Researcher: How does a nanobody grip a site that mixes aliphatic side chains, aromatic rings and arginines? The target is a PadR N-terminal domain-containing transcription regulator from Cyanophyceae.

Target: MKCTLNQYCPDSGGDQNPNNGGNPHVINSAEPVSRAVPKPVSITPNEELVLLSLQNKELYGLQIIESIADASGGHRKLRIGSLYPTLHSLEEKGLIKSRWGDERPDDRGGARRRYYHLTQLGERTISSIQEFRHNLLHWKPV

Starting nanobody: QVQLQESGGGLVQAGGSLRLSCAASGNIKSDYDSGWYRQAPGKEREFVAAILGNGQTYYADSVKGRFTISRDNAKNTVYLQMNSLKPEDTAVYYCASMDSGYWGQGTQVTVSS

The two are predicted to dock like this:
Amino acid sequence: MKCTLNQYCPDSGGDQNPNNGGNPHVINSAEPVSRAVPKPVSITPNEELVLLSLQNKELYGLQIIESIADASGGHRKLRIGSLYPTLHSLEEKGLIKSRWGDERPDDRGGARRRYYHLTQLGERTISSIQEFRHNLLHWKPV
Amino acid sequence: QVQLQESGGGLVQAGGSLRLSCAASGNIKSDYDSGWYRQAPGKEREFVAAILGNGQTYYADSVKGRFTISRDNAKNTVYLQMNSLKPEDTAVYYCASMDSGYWGQGTQVTVSS
């Protein structure tokens, strides 16, 4: 049988070696190289929301809650009891850092606020997730 | 040096009351966002109550109406008043300076039936 310019050649030459078909996975021959993209840092849905909220911003805890609620039109809320465990986990993972605000310690009626921002690793982590979503959205079958 | 020290835990009969204290020291201030979490054996740590720097308070549904969080900034201390205690309130209670990410070492609360 002969391939033409516009024809797929499905004849006996389309040989998938039956032995290979029944054997261990093809992946055994092409394991990703060790310098391939490292496994991403594992993050929870709440952690992802916090990372997104901090892109190009430095926010304190209530602002993070407010930004997530506002962005979802009130349909998604990060509860106060979840906020700080989520922030702690992100700091342990090295994805965010914090600093105290510039309020003077003796200011009346005002409490200092702790502001959070992305680290370089946090920036890369959220950018990788956004890139994956973009690639998935634009994926086309062959 | 310990920066958050819990006290006031112990054994109490169901229906009883306890008051937990969390004394902050060093750079940790009680007028920062502060809270209490608890962990029962074999369970994940869960939120109990918070008091924010602006004075707003928040409670887990399981403790609303029974527990009250407060603070005394002159003593640099946060309190959890626990009333109408139930056996399911049995846990190690952790004070948290929520903005700073520090935890105390915990105090055991045991509620006997």
């Amino acid at each position: 049988m002969k391939c033409t310019l516009n024809q797929y050649c499905p004849d006996s030459g389309g040989d998938q070696n039956p032995n290979n078909g029944g054997n261990p996975h093809v992946i055994n021959s092409a394991e990703p190289v060790s310098r391939a993209v490292p496994k991403p840092v594992s993050i929870t849905p709440n952690e992802e929301l916090v990372l997104l909220s901090l892109q190009n911003k430095e926010l304190y805890g209530l602002q993070i809650i407010e930004s997530i609620a506002d962005a979802s039109g009130g349909h998604r809320k990060l509860r106060i009891g979840s906020l700080y465990p989520t922030l702690h986990s992100l700091e342990e993972k090295g994805l965010i850092k914090s600093r105290w605000g510039d309020e003077r310690p003796d200011d009346r009626g005002g409490a200092r606020r702790r502001y959070y921002h992305l680290t370089q690793l946090g920036e890369r982590t959220i950018s990788s997730i956004q890139e994956f979503r973009h690639n998935l959205l634009h994926w086309k079958p062959v | 040096q310990v920066q958050l020290q819990e006290s006031g835990g112990g054994l109490v009969q169901a229906g009883g009351s306890l008051r937990l204290s969390c004394a902050a020291s060093g750079n940790i201030k009680s007028d920062y966002d502060s809270g209490w979490y608890r962990q029962a054996p074999g369970k994940e740590r869960e939120f109990v109550a918070a008091i924010l720097g602006n004075g707003q308070t928040y409670y887990a549904d399981s403790v609303k109406g029974r527990f009250t969080i407060s603070r005394d900034n002159a003593k640099n201390t946060v309190y959890l008043q626990m009333n109408s205690l139930k056996p399911e309130d049995t846990a190690v209670y952790y004070c948290a300076s929520m903005d700073s990410g520090y935890w105390g070492q915990g105090t055991q609360v045991t509620v006997s039936s």

Modeller: It has to cover the nonpolar patches while satisfying nearby polar groups. Structures and outcomes here come from computation, not measurement. Numbering runs sequentially along each chain, without an antibody scheme. Substitutions are always in the binder, and each mutant builds on the reference, the best design so far.

Researcher: Is predicted binding lower or higher after D to F at position 31 and L to W at position 52?

Modeller: Lower. D31 in CDR1 grazes target A111, while L52 in CDR2 rests on target L62 and I80. The mutant has no reliable pose; tryptophan may be too bulky there.

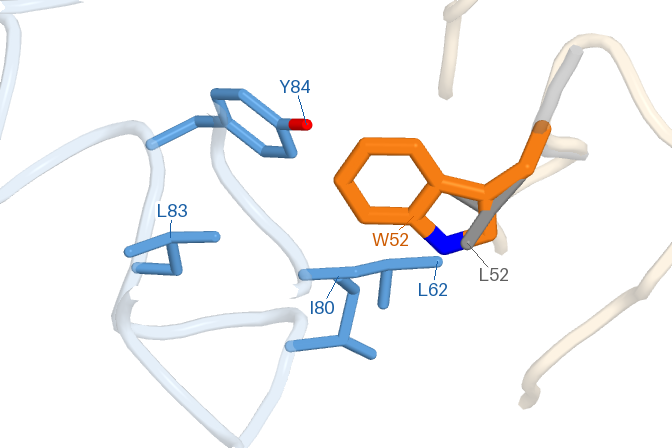
L to W at position 52, overlaid on the earlier pose near target L62, I80 and Y84, with the old side chain gray, the new orange and target residues blue. Dashes in these pictures mark polar contacts in a single prediction; only those that persist from model to model count as bonds in the text.

Researcher: True or false: Y to I at position 32 with G to Q at position 101 would outperform the reference.

Modeller: False, it is predicted to underperform. Binder Y32 lies against target W100, and G101 in CDR3 skims target H88. With the mutant's placement uncertain, contacts cannot explain the loss.

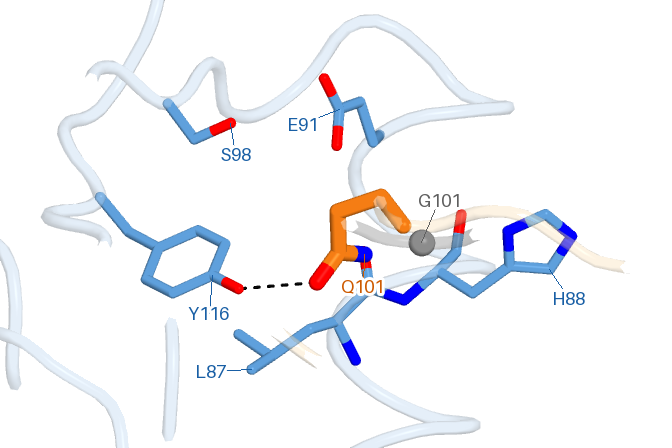
G to Q at position 101, near target H88 and E91.

Researcher: How do G to L at position 53 and S to W at position 100 alter the interaction?

Modeller: The predicted interaction is diminished, with no settled pose. Binder G53 brushes target A111, and binder S100 brushes target W100 and R114. Larger side chains may crowd either spot.

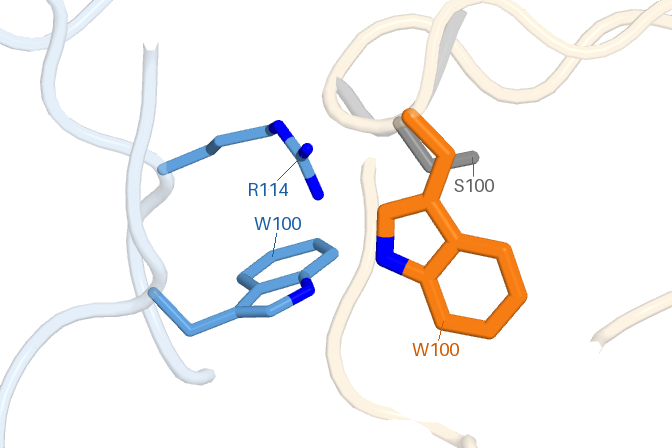
S to W at position 100, overlaid on the earlier pose near target W100 and R114.

Researcher: Is the mutant with M to L at position 98 and D to I at position 99 worse at binding?

Modeller: No, it is predicted to be better and becomes the reference. Both CDR3 positions keep touching target Y84. I99 gives up aspartate's hydrogen bonds to target Y84, R114 and Y116 but still packs against W100 and R114. The pose shifts, and both new residues form backbone hydrogen bonds to target H88, which may compensate.

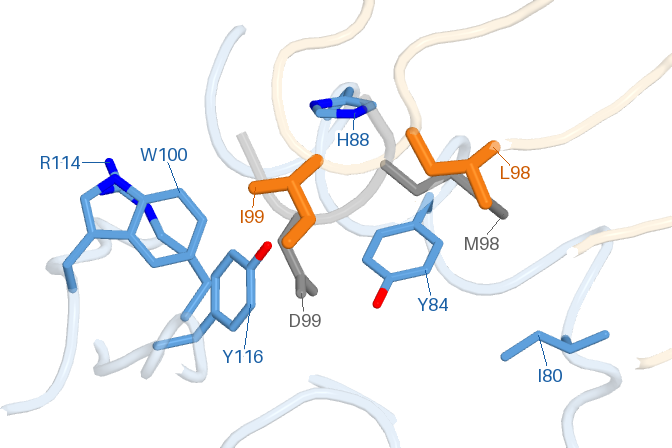
M to L at position 98 and D to I at position 99, with target Y84, H88, W100 and R114.

Researcher: Does predicted binding fall or rise with Y to E at position 32 and L to I at position 98?

Modeller: It falls sharply, leaving no dependable pose. Binder Y32 now only grazes target P105, whereas L98 engages target Y84 and H88. Isoleucine's branching near the backbone may fit poorly, though glutamate could contribute.

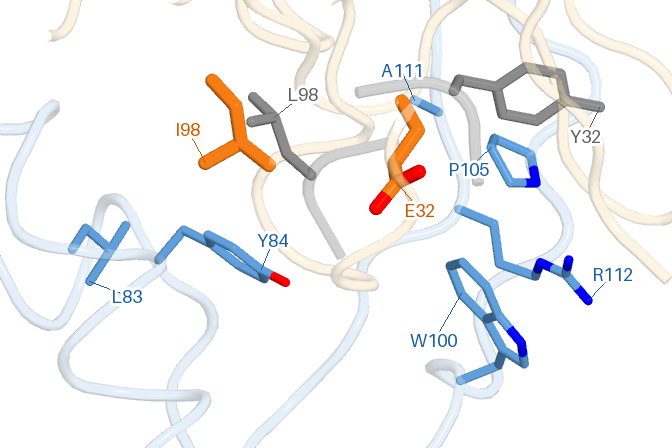
Y to E at position 32 and L to I at position 98, near target Y84 and P105.

Researcher: True or false: S to W at position 30 with I to E at position 99 would beat the reference.

Modeller: False, it is predicted to do far worse and cannot be placed confidently. Both original residues touch target W100. Charge alone is an incomplete explanation, since the starting binder accommodates D99.

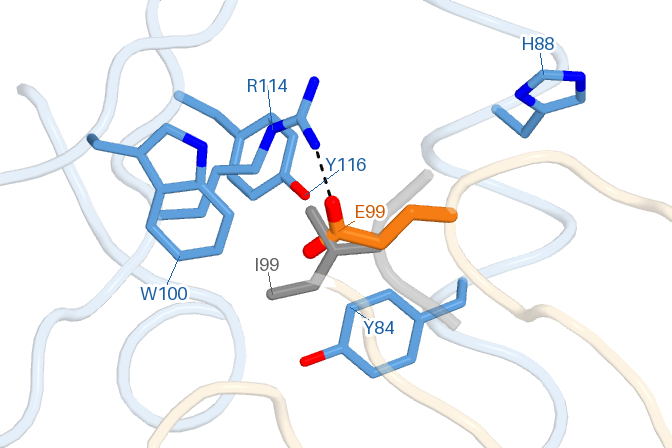
I to E at position 99, near target Y84, W100 and R114.

Researcher: What do S to Y at position 30 and I to S at position 99 do?

Modeller: They leave predicted binding essentially unaltered, so the reference stays. Position 30 trades target W100 for R112. Binder S99 keeps target W100 and R114 but loses Y84 and H88, so isoleucine seems replaceable, at least in this pairing.

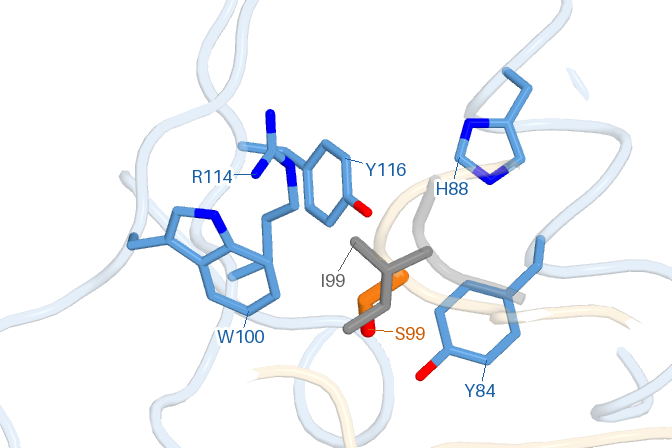
I to S at position 99, near target Y84, W100 and R114.

Researcher: Is binding worse with K to R at position 29 and G to M at position 101?

Modeller: No, the prediction is better, and both substitutions carry forward. Position 29 has no stable target contact either way. Where glycine skims target H88, methionine's flexible, nonpolar chain packs against Y84 and H88, a plausible source of the gain. The pose also shifts: binder Y32 reaches target G110, binder L52 reaches target Y84, and positions 98 and 99 lose their hydrogen bonds to H88.

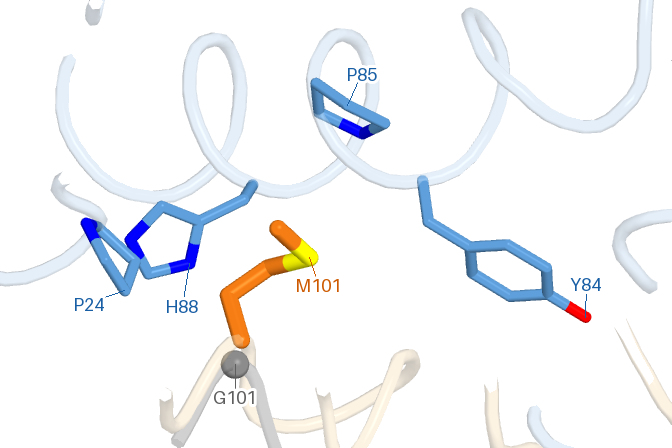
G to M at position 101, with target Y84, P85 and H88.

Researcher: Is predicted binding lower or higher after D to F at position 33 and A to Y at position 50?

Modeller: Much lower, without a credible pose. Phenylalanine cannot reproduce the hydrogen bond from binder D33 to target Y84. Binder A50 makes no lasting contact, and tyrosine there might add crowding.

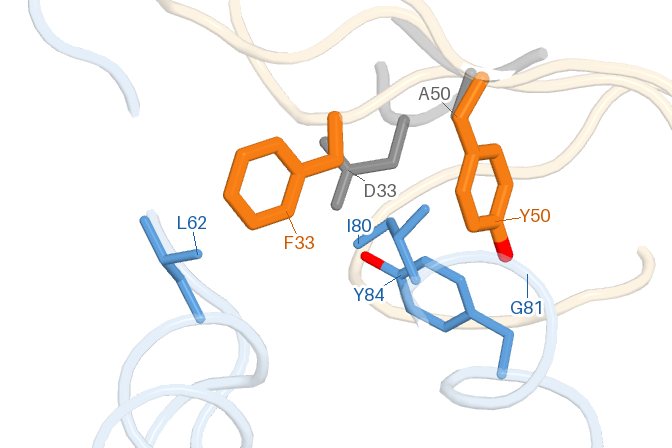
D to F at position 33 and A to Y at position 50, near target I80 and Y84.

Researcher: True or false: L to F at position 52 with G to S at position 53 would outperform the reference.

Modeller: False, it is expected to underperform. F52 adds target I80 and L83 to leucine's contacts, and S53 brushes more of the target loop around G110. But the pose shifts, binder Y32 replaces S30 on target W100, and binder D61 loses its salt bridge to target R79. Local gains may cost contacts elsewhere.

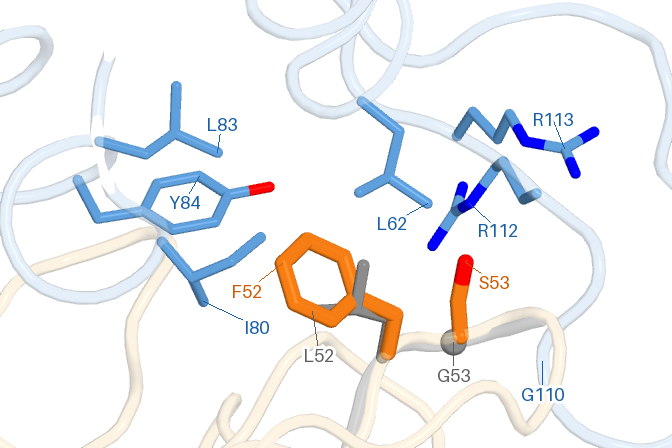
L to F at position 52 and G to S at position 53, with the old binder overlaid on the new pose near target L62, I80 and G110.

Researcher: How do L to D at position 98 and I to P at position 99 change the interaction?

Modeller: The modelled interaction is greatly diminished, and no clear pose emerges. Both original residues cover target Y84. Aspartate may be costly to bury there, and proline may distort CDR3.

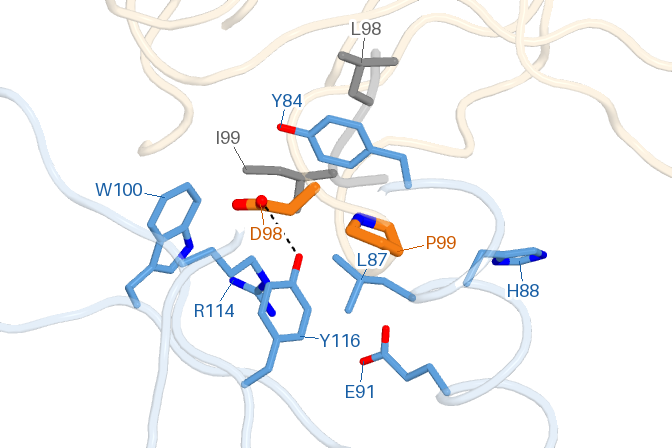
L to D at position 98 and I to P at position 99, near target Y84 and W100.

Researcher: Is the mutant with S to L at position 30 and G to N at position 53 worse?

Modeller: Yes, worse in the prediction. Binder L30 loses target W100, which binder Y32 picks up on leaving target G110. N53 gains hydrogen bonds to target R113 and the R112 backbone, so these contacts do not readily explain the decline.

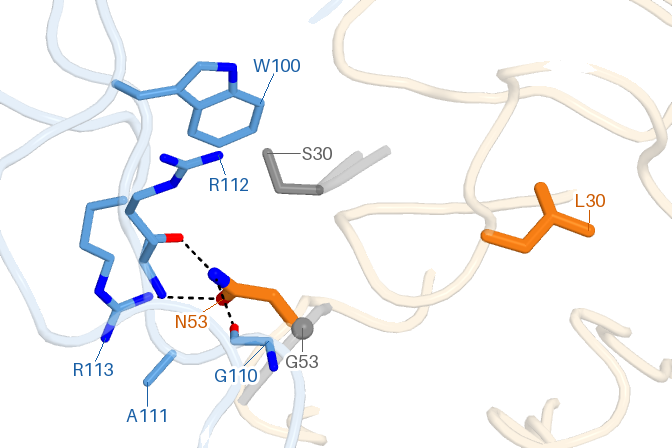
S to L at position 30 and G to N at position 53, near target W100, R112 and R113.

Researcher: Does predicted binding fall or rise with S to G at position 30 and M to A at position 101?

Modeller: Neither, so the reference stands. Binder G30 loosens on target W100, and binder A101 keeps target H88 but loses Y84, as does L52. In the shifted pose, positions 98 and 99 regain their hydrogen bonds to H88 and binder W103 meets target L5, perhaps compensating.

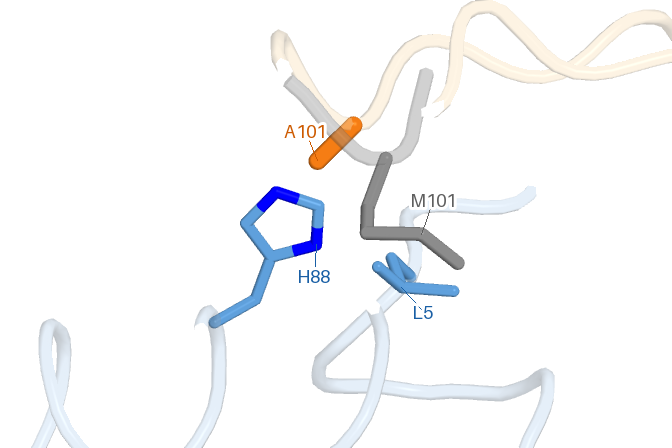
M to A at position 101, with the old binder overlaid on the new pose near target L5 and H88.

Researcher: True or false: S to R at position 30 with L to R at position 98 would beat the reference.

Modeller: False, it is predicted to fall far short, with its pose unresolved. The original residues touch target W100 and Y84, respectively. Added positive charge may suit this arginine-rich site poorly.

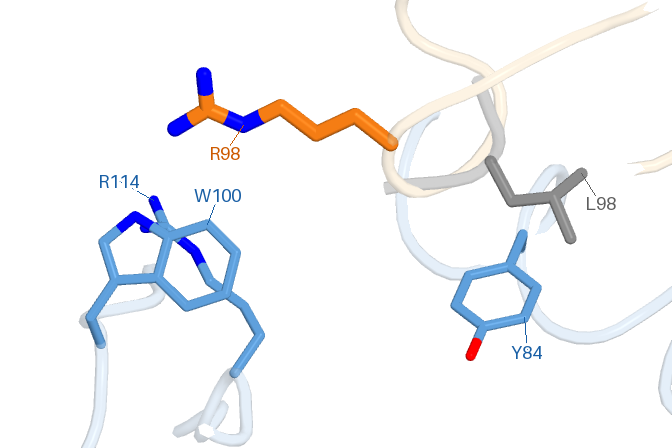
L to R at position 98, overlaid on the earlier pose near target Y84 and R114.

Researcher: What is the effect of G to Y at position 53 with L to R at position 98?

Modeller: Predicted binding is much weaker, again with no trustworthy pose. Tyrosine adds bulk where glycine skims target G110. Losing leucine from target Y84 is the shared suspect in both R98 mutants.

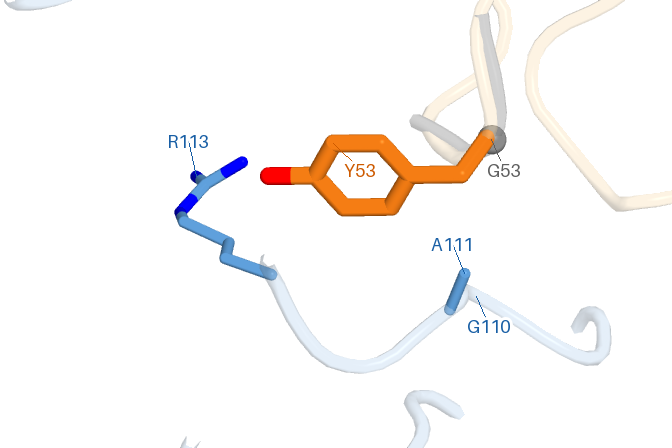
G to Y at position 53, overlaid on the earlier pose near target G110, A111 and R113.

Researcher: Is binding worse with Y to D at position 32 and Y to F at position 58?

Modeller: No, the predictions are comparable, and the reference remains. Binder D32 leaves target G110 and grazes W100. F58 keeps target I80 and adds L62, suggesting the hydroxyl is dispensable. As the pose shifts, binder D31 gains target A111 and binder S30 loses W100.

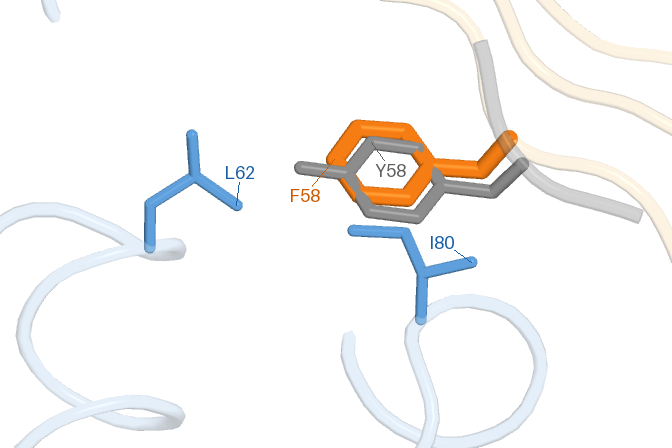
Y to F at position 58, with target L62 and I80.

Researcher: Is predicted binding lower or higher after N to Y at position 54 and S to G at position 100?

Modeller: Higher, so both carry forward. Asparagine only brushes target L62 and R113; tyrosine packs against A111 and R113 and hydrogen-bonds to the A111 backbone. Binder G100 turns a glancing contact with target H88 into a backbone hydrogen bond. Either could drive the gain. The pose shifts, adding binder Y37 packing on target P85, while Y32 leaves target G110 and D33 loses its packing on target Y84.

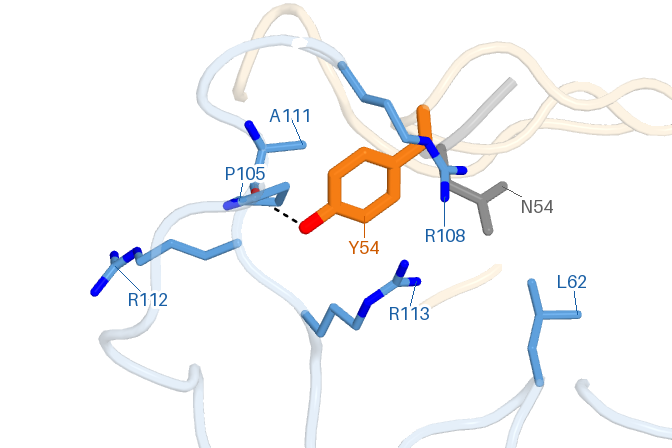
N to Y at position 54, with target A111 and R113.

Researcher: Which design is best overall?

Modeller: That last mutant, predicted to bind far better than the start, with moderate confidence in its interface.

Final nanobody: QVQLQESGGGLVQAGGSLRLSCAASGNIRSDYDSGWYRQAPGKEREFVAAILGYGQTYYADSVKGRFTISRDNAKNTVYLQMNSLKPEDTAVYYCASLIGMYWGQGTQVTVSS

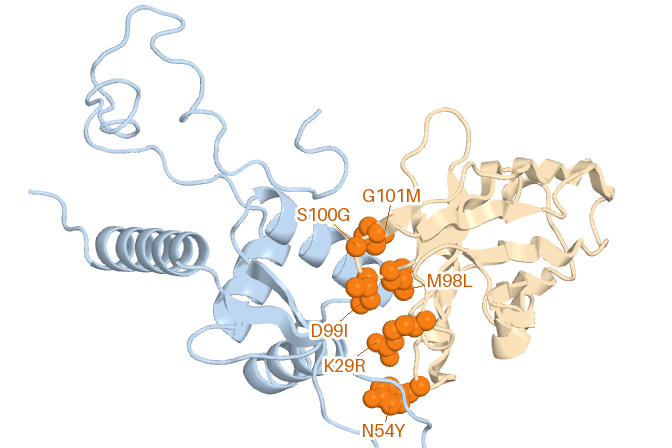
The final complex, with the target pale blue, the binder pale orange and side chains differing from the start as orange spheres.

Researcher: What does this target want from a binder?

Modeller: The predictions favor surrounding target Y84 with nonpolar L52, L98, I99 and M101, plus a hydrogen bond from D33. Binder aromatics Y37, F47 and Y58 cover target I80, G81 and P85, while D61 pairs with target R79. Binder Y54 offers a ring and a hydrogen bond to the target's loop, and G100 offers its backbone to target H88.

Positions 99 and 101 can tolerate smaller residues, and 58 phenylalanine. Paired substitutions leave individual blame uncertain, but the predictions favor keeping leucine at 98 and glycine at 53, and avoiding charge at 98, glutamate or proline at 99, and aromatics at 33, 50 and 52.